Designing a minibinder against a BetI-type repressor domain

The target is the C-terminal domain of a BetI-type transcriptional repressor from an Actinomycetes bacterium. The site is a broad, mostly helical surface with nonpolar patches among charged side chains, and the 93-residue binder meets it with two helices. Every structure and binding outcome here is computed rather than measured.

Target sequence: MTLLEERVDAPTRAAVALLESAPPDRDMSVEASREFARRLDEERDAVLLEREYWSLAIRDPELRVLYAQRQRKLRGAMTRALEARARHLGTPDLPMPAEDVARIVMSIIGGLSIDELIEPGSVRPELLGETFALIYAGLLARTQARTV

Starting binder: SSSRSSRRKLARLLAFLAPLFVLLFFFRIIMASLFRPSLKKPRKKPPKNSGKKKGDRKRFKKNFIEALEEYDEMQEEFLDVVMDIVEDFDAAA

Structure prediction before any mutation:
């Protein structure tokens, strides 16, 4: 009945099914990059509206606290997912806090969404996935710097 | 030499979770669309007054707070689903 079923619940179930059916070491960056591009095309107005609410929040200390609380909950979920995944892979010692990785990832996804809306067609569909590869390389380099 | 395997596993950590991060991003985005002023009945006539800027800001703030309250309920339900997936990572034998 609601837009929530089509725009939140169904995509959530699809993402869950994808992760549950994939081998645990599968690189899902290509699938994520395609989904990002597809959803961004469909959700242009929602991205713009969220930007308006962000603009209101940053100008009003009361709204800023409320907005930040929601952001922290989502970032917390990403952080816990990264930590659980690292434990599952047997690499529990991340070279930087999982929360910082989560912050970087969300900032990049958000920035690319705005770049594409400002300059339509300028963000290659593969770029988000390639960005994940760059983050992997940086994490590996940081691990080596700590052992030097 | 054994660190080579750990480094490959670390490199795959973010890659496997990538669809989840995109999902979390769009969850945030979609929630804002539920609170567009145009999703409520449009006002038939705007108030005319010299205090328009103050009234407009107060109305936007009220709408924003109402949106965040509904967001909290849906966010809790959404995150319960996400965390079930995460718990499967830890519980998997």
């Amino acid at each position: 009945m609601t837009l929530l079923e089509e725009r939140v619940d169904a995509p959530t179930r699809a993402a869950v099914a994808l992760l549950e059916s994939a081998p645990p070491d599968r690189d899902m960056s290509v699938e994520a990059s395609r989904e990002f591009a597809r959803r961004l095309d469909e959700e242009r107005d929602a991205v713009l509206l969220e930007r308006e609410y962000w603009s209101l929040a940053i100008r009003d200390p009361e709204l800023r606290v409320l907005y930040a609380q929601r952001q922290r909950k989502l970032r917390g979920a990403m952080t816990r997912a990264l930590e659980a995944r690292a434990r599952h892979l047997g690499t529990p010692d991340l070279p930087m806090p999982a929360e910082d990785v989560a912050r970087i990832v969300m900032s990049i996804i958000g920035g690319l969404s705005i770049d594409e809306l400002i300059e339509p067609g300028s963000v290659r569909p593969e770029l988000l996935g390639e960005t994940f590869a760059l983050i992997y390389a940086g994490l590996l380099a940081r691990t080596q710097a700590r052992t030097v | 030499s054994s660190s080579r395997s750990s480094r490959r596993k670390l490199a795959r950590l973010l890659a496997f979770l990538a669809p989840l991060f995109v999902l979390l991003f769009f969850f945030r985005i979609i929630m804002a669309s539920l609170f567009r002023p145009s999703l409520k009945k449009p006002r038939k006539k705007p108030p005319k007054n010299s205090g328009k800027k103050k009234g407009d800001r107060k109305r936007f703030k009220k709408n924003f707070i109402e949106a965040l309250e509904e967001y909290d309920e849906m966010q809790e339900e959404f995150l319960d689903v996400v965390m079930d997936i995460v718990e499967d990572f830890d519980a998997a034998a």

Changes always refer to binder residues, and each round builds on the best design so far.

Round 1 is K61F. In the second helix, K61 forms salt bridges with target D60 and E62 and touches L63. Predicted binding deteriorates sharply. The variant cannot be placed reliably, but a phenyl ring presumably leaves the two acids without a partner.

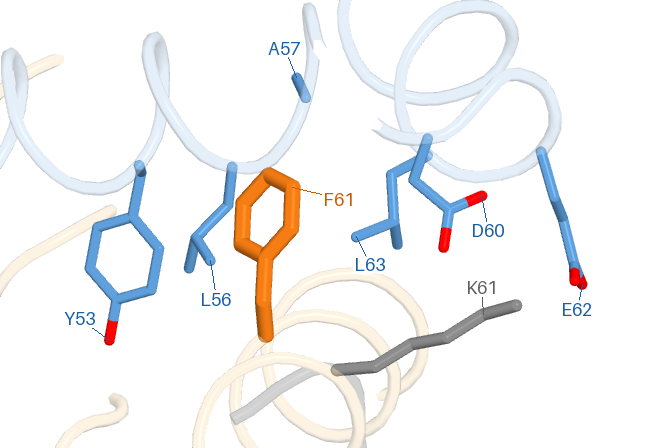
K61F overlaid on the earlier pose near target D60, E62 and L63, with the old side chain gray, the new one orange and target residues blue. Dashes in these pictures mark polar contacts in a single prediction; some don't hold up in repeat predictions, and the text doesn't count them.

Round 2 is M83V, further along that helix, where methionine lies against target A77 and R80. This shifts modelled binding unfavorably. Valine reaches the same residues, so the contacts don't explain the loss, though its weaker helix preference might contribute.

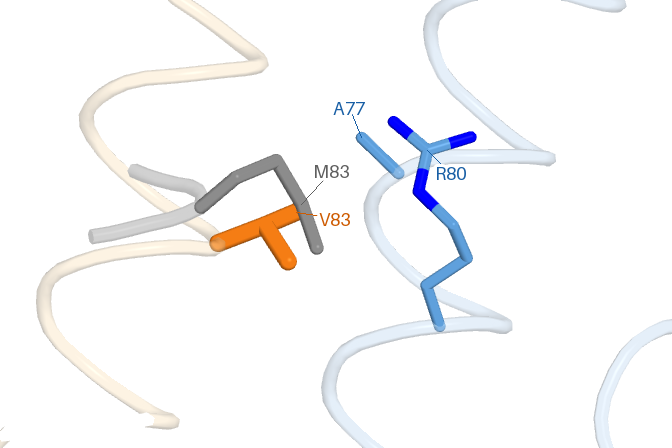
M83V beside target A77 and R80.

Round 3, D72W, replaces a second-helix aspartate paired with target R70. The result is likely a far poorer binder, and its position on the target becomes uncertain. Losing the salt bridge and adding bulk could both matter.

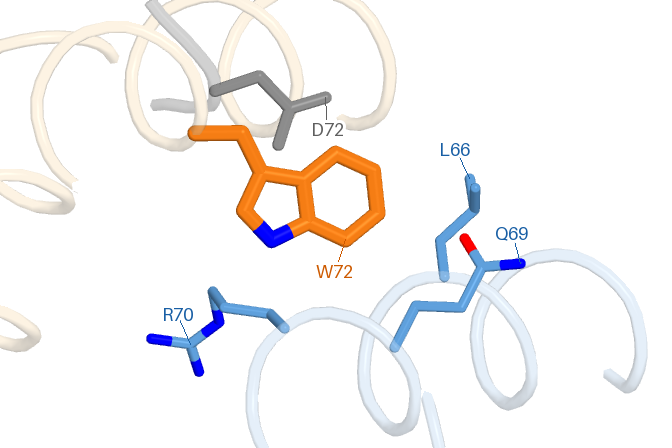
D72W near target L66, Q69 and R70.

Round 4 is L17G+F21Q+Y71R. In the first helix, L17 touches target A81, L82 and R85, and F21 touches M78 and V105. In the second, Y71 rests against target R70. The predicted interface is much less stable, with no dependable placement. A helix-loosening glycine, an amide in a greasy patch and an arginine facing another arginine are all suspects.

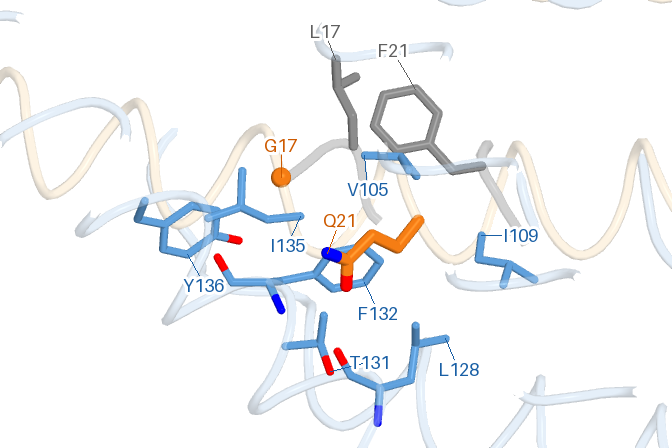
F21Q and L17G overlaid on the earlier pose near target V105, I109, F132 and Y136.

Round 5 tries R28H in the first helix, where arginine pairs with target E50 and touches L74. Predicted affinity worsens. Histidine keeps both neighbors and hydrogen bonds to target E50 and Y67, but a mostly neutral ring probably cannot replace the charge pair.

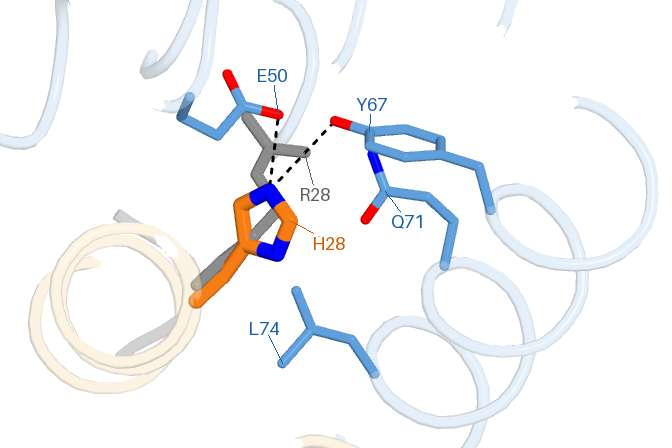
R28H among target E50, Y67 and L74.

Round 6 is P19W, at a first-helix proline nestled against target L19 and M28. Modelled binding deteriorates. Tryptophan spreads across target A15, L18, L19, E31, A32 and E35 but leaves M28. The spot may simply suit a compact residue, however much surface a large one covers.

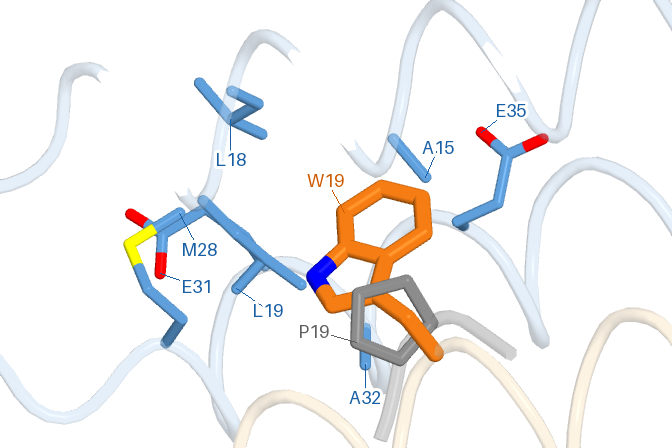
P19W among target L18, L19, M28, A32 and E35.

Round 7 is R36F, in the loop after the first helix, where arginine leans on target L49. This shifts predicted binding favorably and is carried forward. Phenylalanine meets target Y53, which binder F35 lets go, while binder L39 and K40 reach target L49. An aromatic ring plausibly suits this nonpolar patch better than a charge.

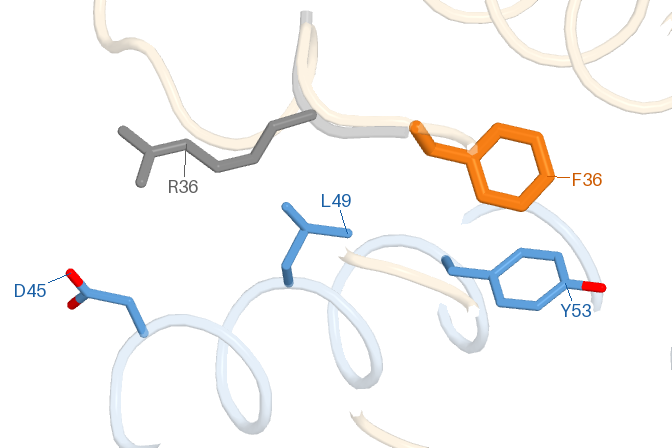
R36F near target L49 and Y53.

Round 8 is L10Y, early in the first helix, where leucine touches target L139. It is likely on par with the best design so far and is not kept. Tyrosine adds target P95, Y136, L140 and a hydrogen bond to T143. Binder A15 loses its hold on target Y136, however, which may cancel the gain.

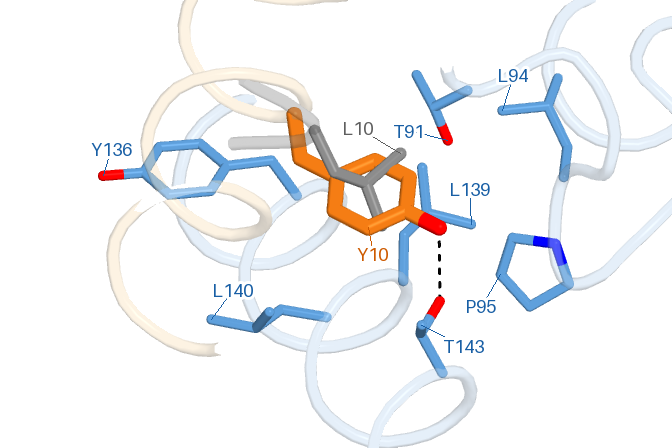
L10Y among target Y136, L139, L140 and T143.

Round 9 is P19L+F25M+F64M. Here P19 touches target L18, L19, M28 and A32; F25, midway along the first helix, touches M106, I109, G110 and S113; and second-helix F64 touches Y53, L63 and L66. The modelled interface is far less stable. L19 of the binder adds target E35, but M25 loses target G110 and S113, and M64 loses L63 and L66. Flexible methionines may fill these sites less well than rings, though no change is isolated.

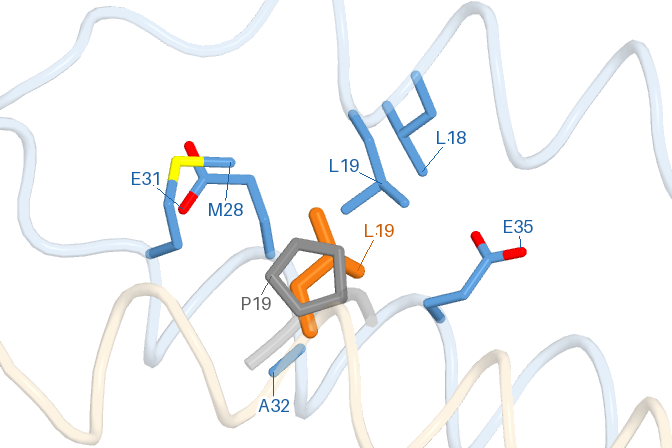
P19L among target L18, L19, M28 and A32.

Round 10 is R28Q+S33K+E70K. R28 pairs with target E50, S33 at the first helix's end hydrogen bonds to target R7 and touches A46, and second-helix E70 has no lasting contact. Predicted affinity worsens. Q28 retains only target L74, K33 trades R7 for a salt bridge with E43, and K70 stays free. Losing the target E50 pairing would fit round 5, although the other changes could contribute.

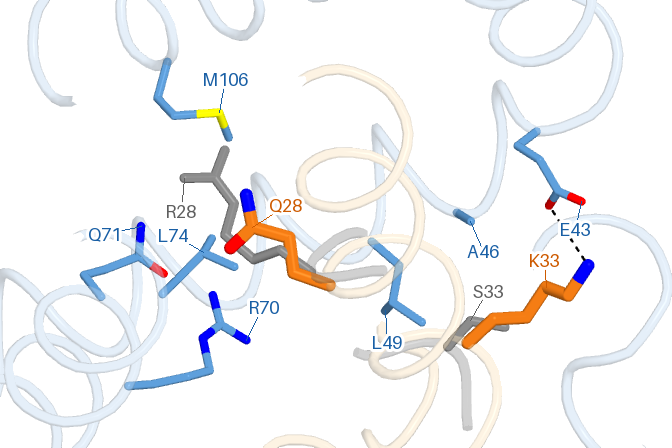
R28Q and S33K near target E43, A46 and L74.

Round 11 is A11Q+L17A+A93N. First-helix A11 only grazes target Y136, L17 lies against A81, L82 and R85, and the terminal A93 touches H88. Predicted binding improves, and all three are carried forward. Q11 settles against target Y136, while A17 and N93 make only light contact. Binder A18 gains target S29 and binder L20 gains M78, so the helix may be reseating, but no single change can take the credit.

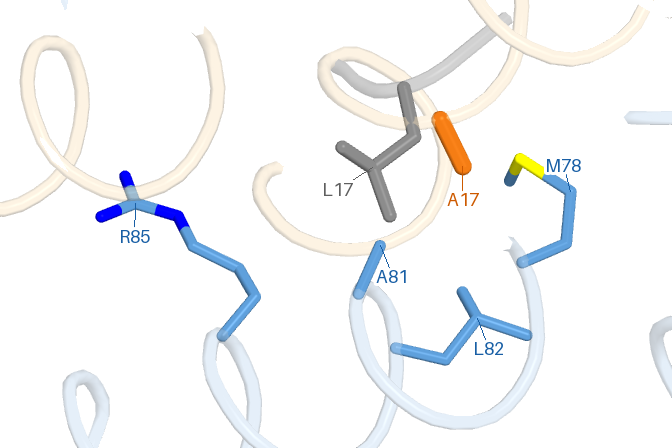
L17A near target M78, A81, L82 and R85.

Round 12 is F25K. This ring now sits among target F36, I109, G110 and S113. The change shifts modelled binding very unfavorably. Lysine reaches only target M106 and I109, and nearby binder F21 loses target M106 and F132. The likely cost is burying a charge in a largely nonpolar pocket with no acid to meet it.

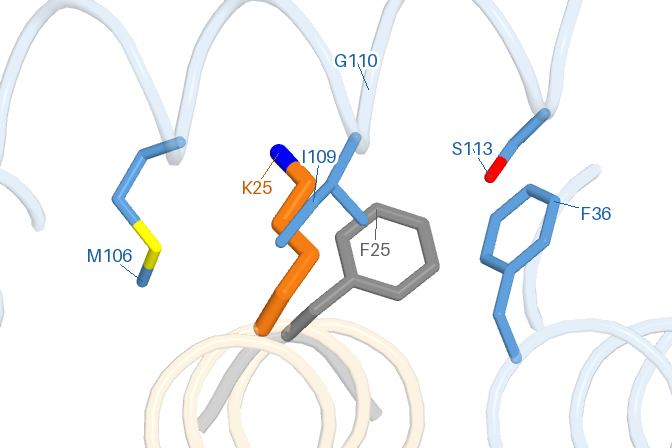
F25K among target F36, M106, I109, G110 and S113.

Round 13 is A15S+F21A+V22L, all in the first helix. A15 skims target R26, D27 and M28; F21 touches M78, A102, V105, M106 and F132; and V22 touches A32 and F36. The variant is predicted to be on par and is not adopted. A21 keeps only target M78, but S15 hydrogen bonds to the backbone of target P23 and P24, and L22 adds E35. These gains may compensate, or the ring may matter less than its contacts suggest.

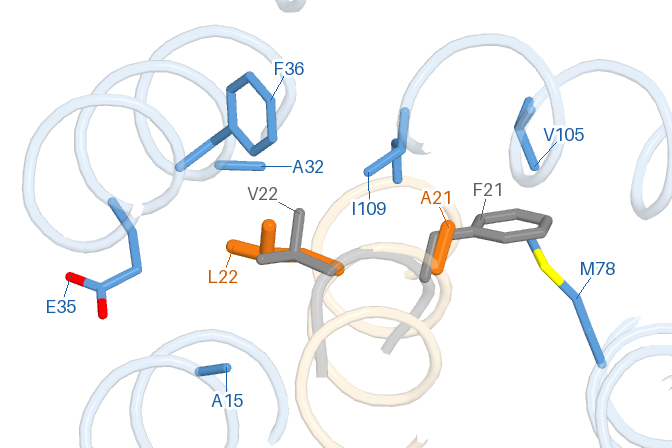
F21A and V22L near target A32, F36, M78 and V105.

Round 14 is I29L+D72N+F89V. First-helix I29 touches target A46, V47 and E50, D72 pairs with R70, and F89, late in the second helix, rests on target L19 and R85. The computed interface is much less stable. L29 keeps the same neighbors, whereas N72 and V89 hardly reach theirs. The lost salt bridge and lost ring are plausible causes that cannot be separated here.

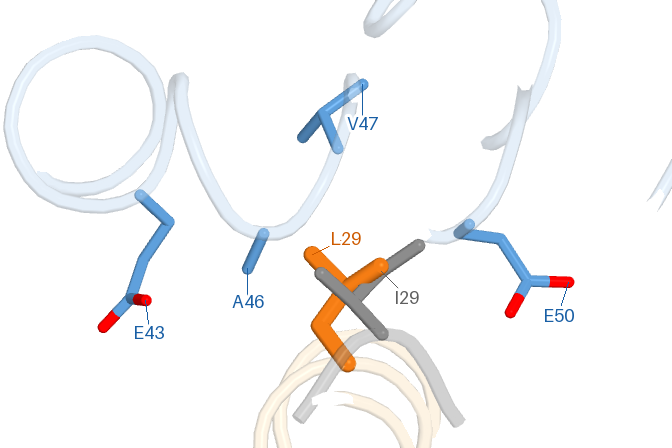
I29L beside target A46, V47 and E50.

Round 15 is F16P+L20M+S33V. In the first helix, F16 touches target A81 and R85, L20 touches M78, and S33 hydrogen bonds to R7. Predicted affinity worsens greatly, and no trustworthy arrangement emerges. A second proline near binder P19 could distort the helix, and valine cannot make serine's hydrogen bond.

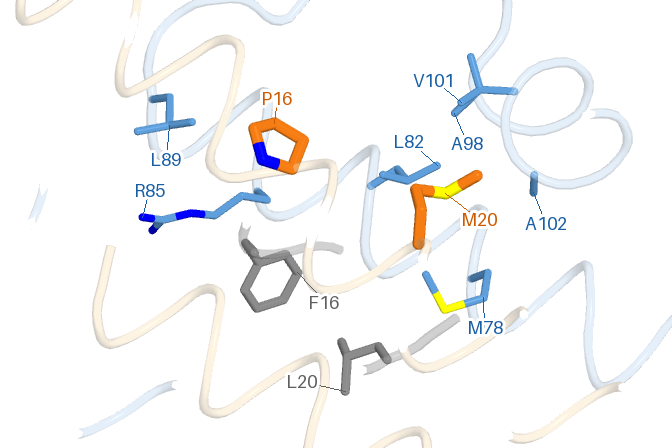
F16P and L20M overlaid on the earlier pose near target M78, L82 and R85.

Round 16 is L13I+R28Q+D72N. First-helix L13 touches target L82, R85 and L94, R28 lies against E50 and L74, and D72 pairs with R70. Modelled binding deteriorates. I13 now touches target R85 and A86, Q28 turns to hydrogen bond with R70, and N72 bonds to the backbone of L66. Neutral amides may be weak substitutes for the charges, though isoleucine's altered fit could also count.

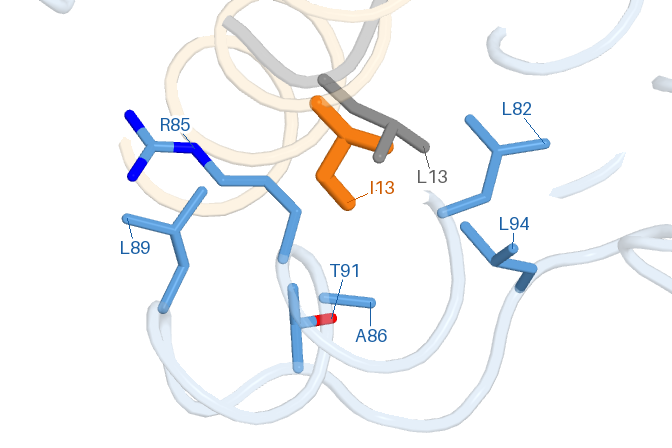
L13I among target L82, R85, A86 and L94.

Round 17 is L24I+S33Q+Q75R. First-helix L24 touches target L74 and M78, S33 bonds to R7, and second-helix Q75 bonds to the backbone of R70 and touches K73. The changes shift predicted binding very unfavorably. I24 and Q33 preserve their predecessors' contacts, but R75 loses the backbone bond and sits close to positively charged target R70 and K73. Repulsion is a reasonable explanation, although R75 is not tested alone.

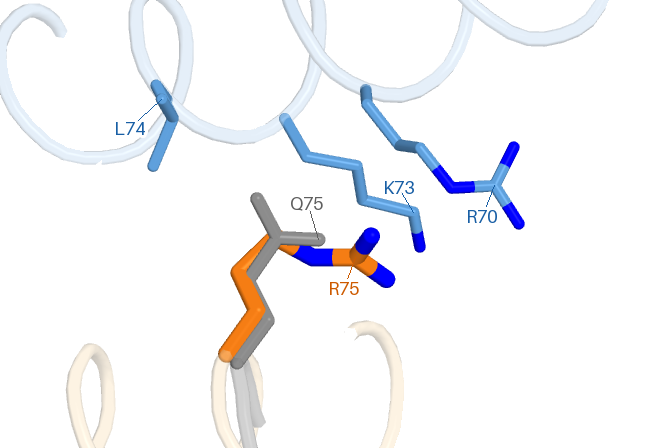
Q75R beside target R70, K73 and L74.

The best design overall carries A11Q+L17A+R36F+A93N. It is predicted to bind far better than the start, with a confidently modelled interface.

Final binder: SSSRSSRRKLQRLLAFAAPLFVLLFFFRIIMASLFFPSLKKPRKKPPKNSGKKKGDRKRFKKNFIEALEEYDEMQEEFLDVVMDIVEDFDAAN

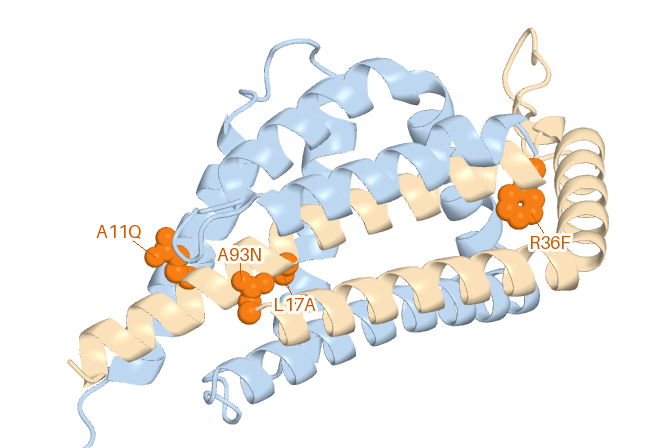
The final complex, with the target pale blue, the binder pale orange and the side chains that differ from the start as orange spheres.

The predictions favor a nonpolar first-helix face flanked by complementary charges. The clearest preferences are binder F25 in the pocket by target F36 and I109, F36 of the binder against target Y53, and binder K61 beside target D60 and E62. Binder R28 near target E50 and binder D72 opposite target R70 also look worth keeping, as do the compact P19 and the longer M83. Evidence for Q11, A17 and N93 holds only as a set, and support for F64, F89, S33 and Q75 comes only from combined changes. Position 10 tolerates tyrosine, and position 21 tolerates alanine alongside other changes.

The predictions argue against a charge at 25, bulky aromatics at 19, 61 or 72 and, more tentatively, arginine facing target R70 and K73 or an extra glycine or proline in the first helix. Extra contacts alone do not guarantee better predicted binding.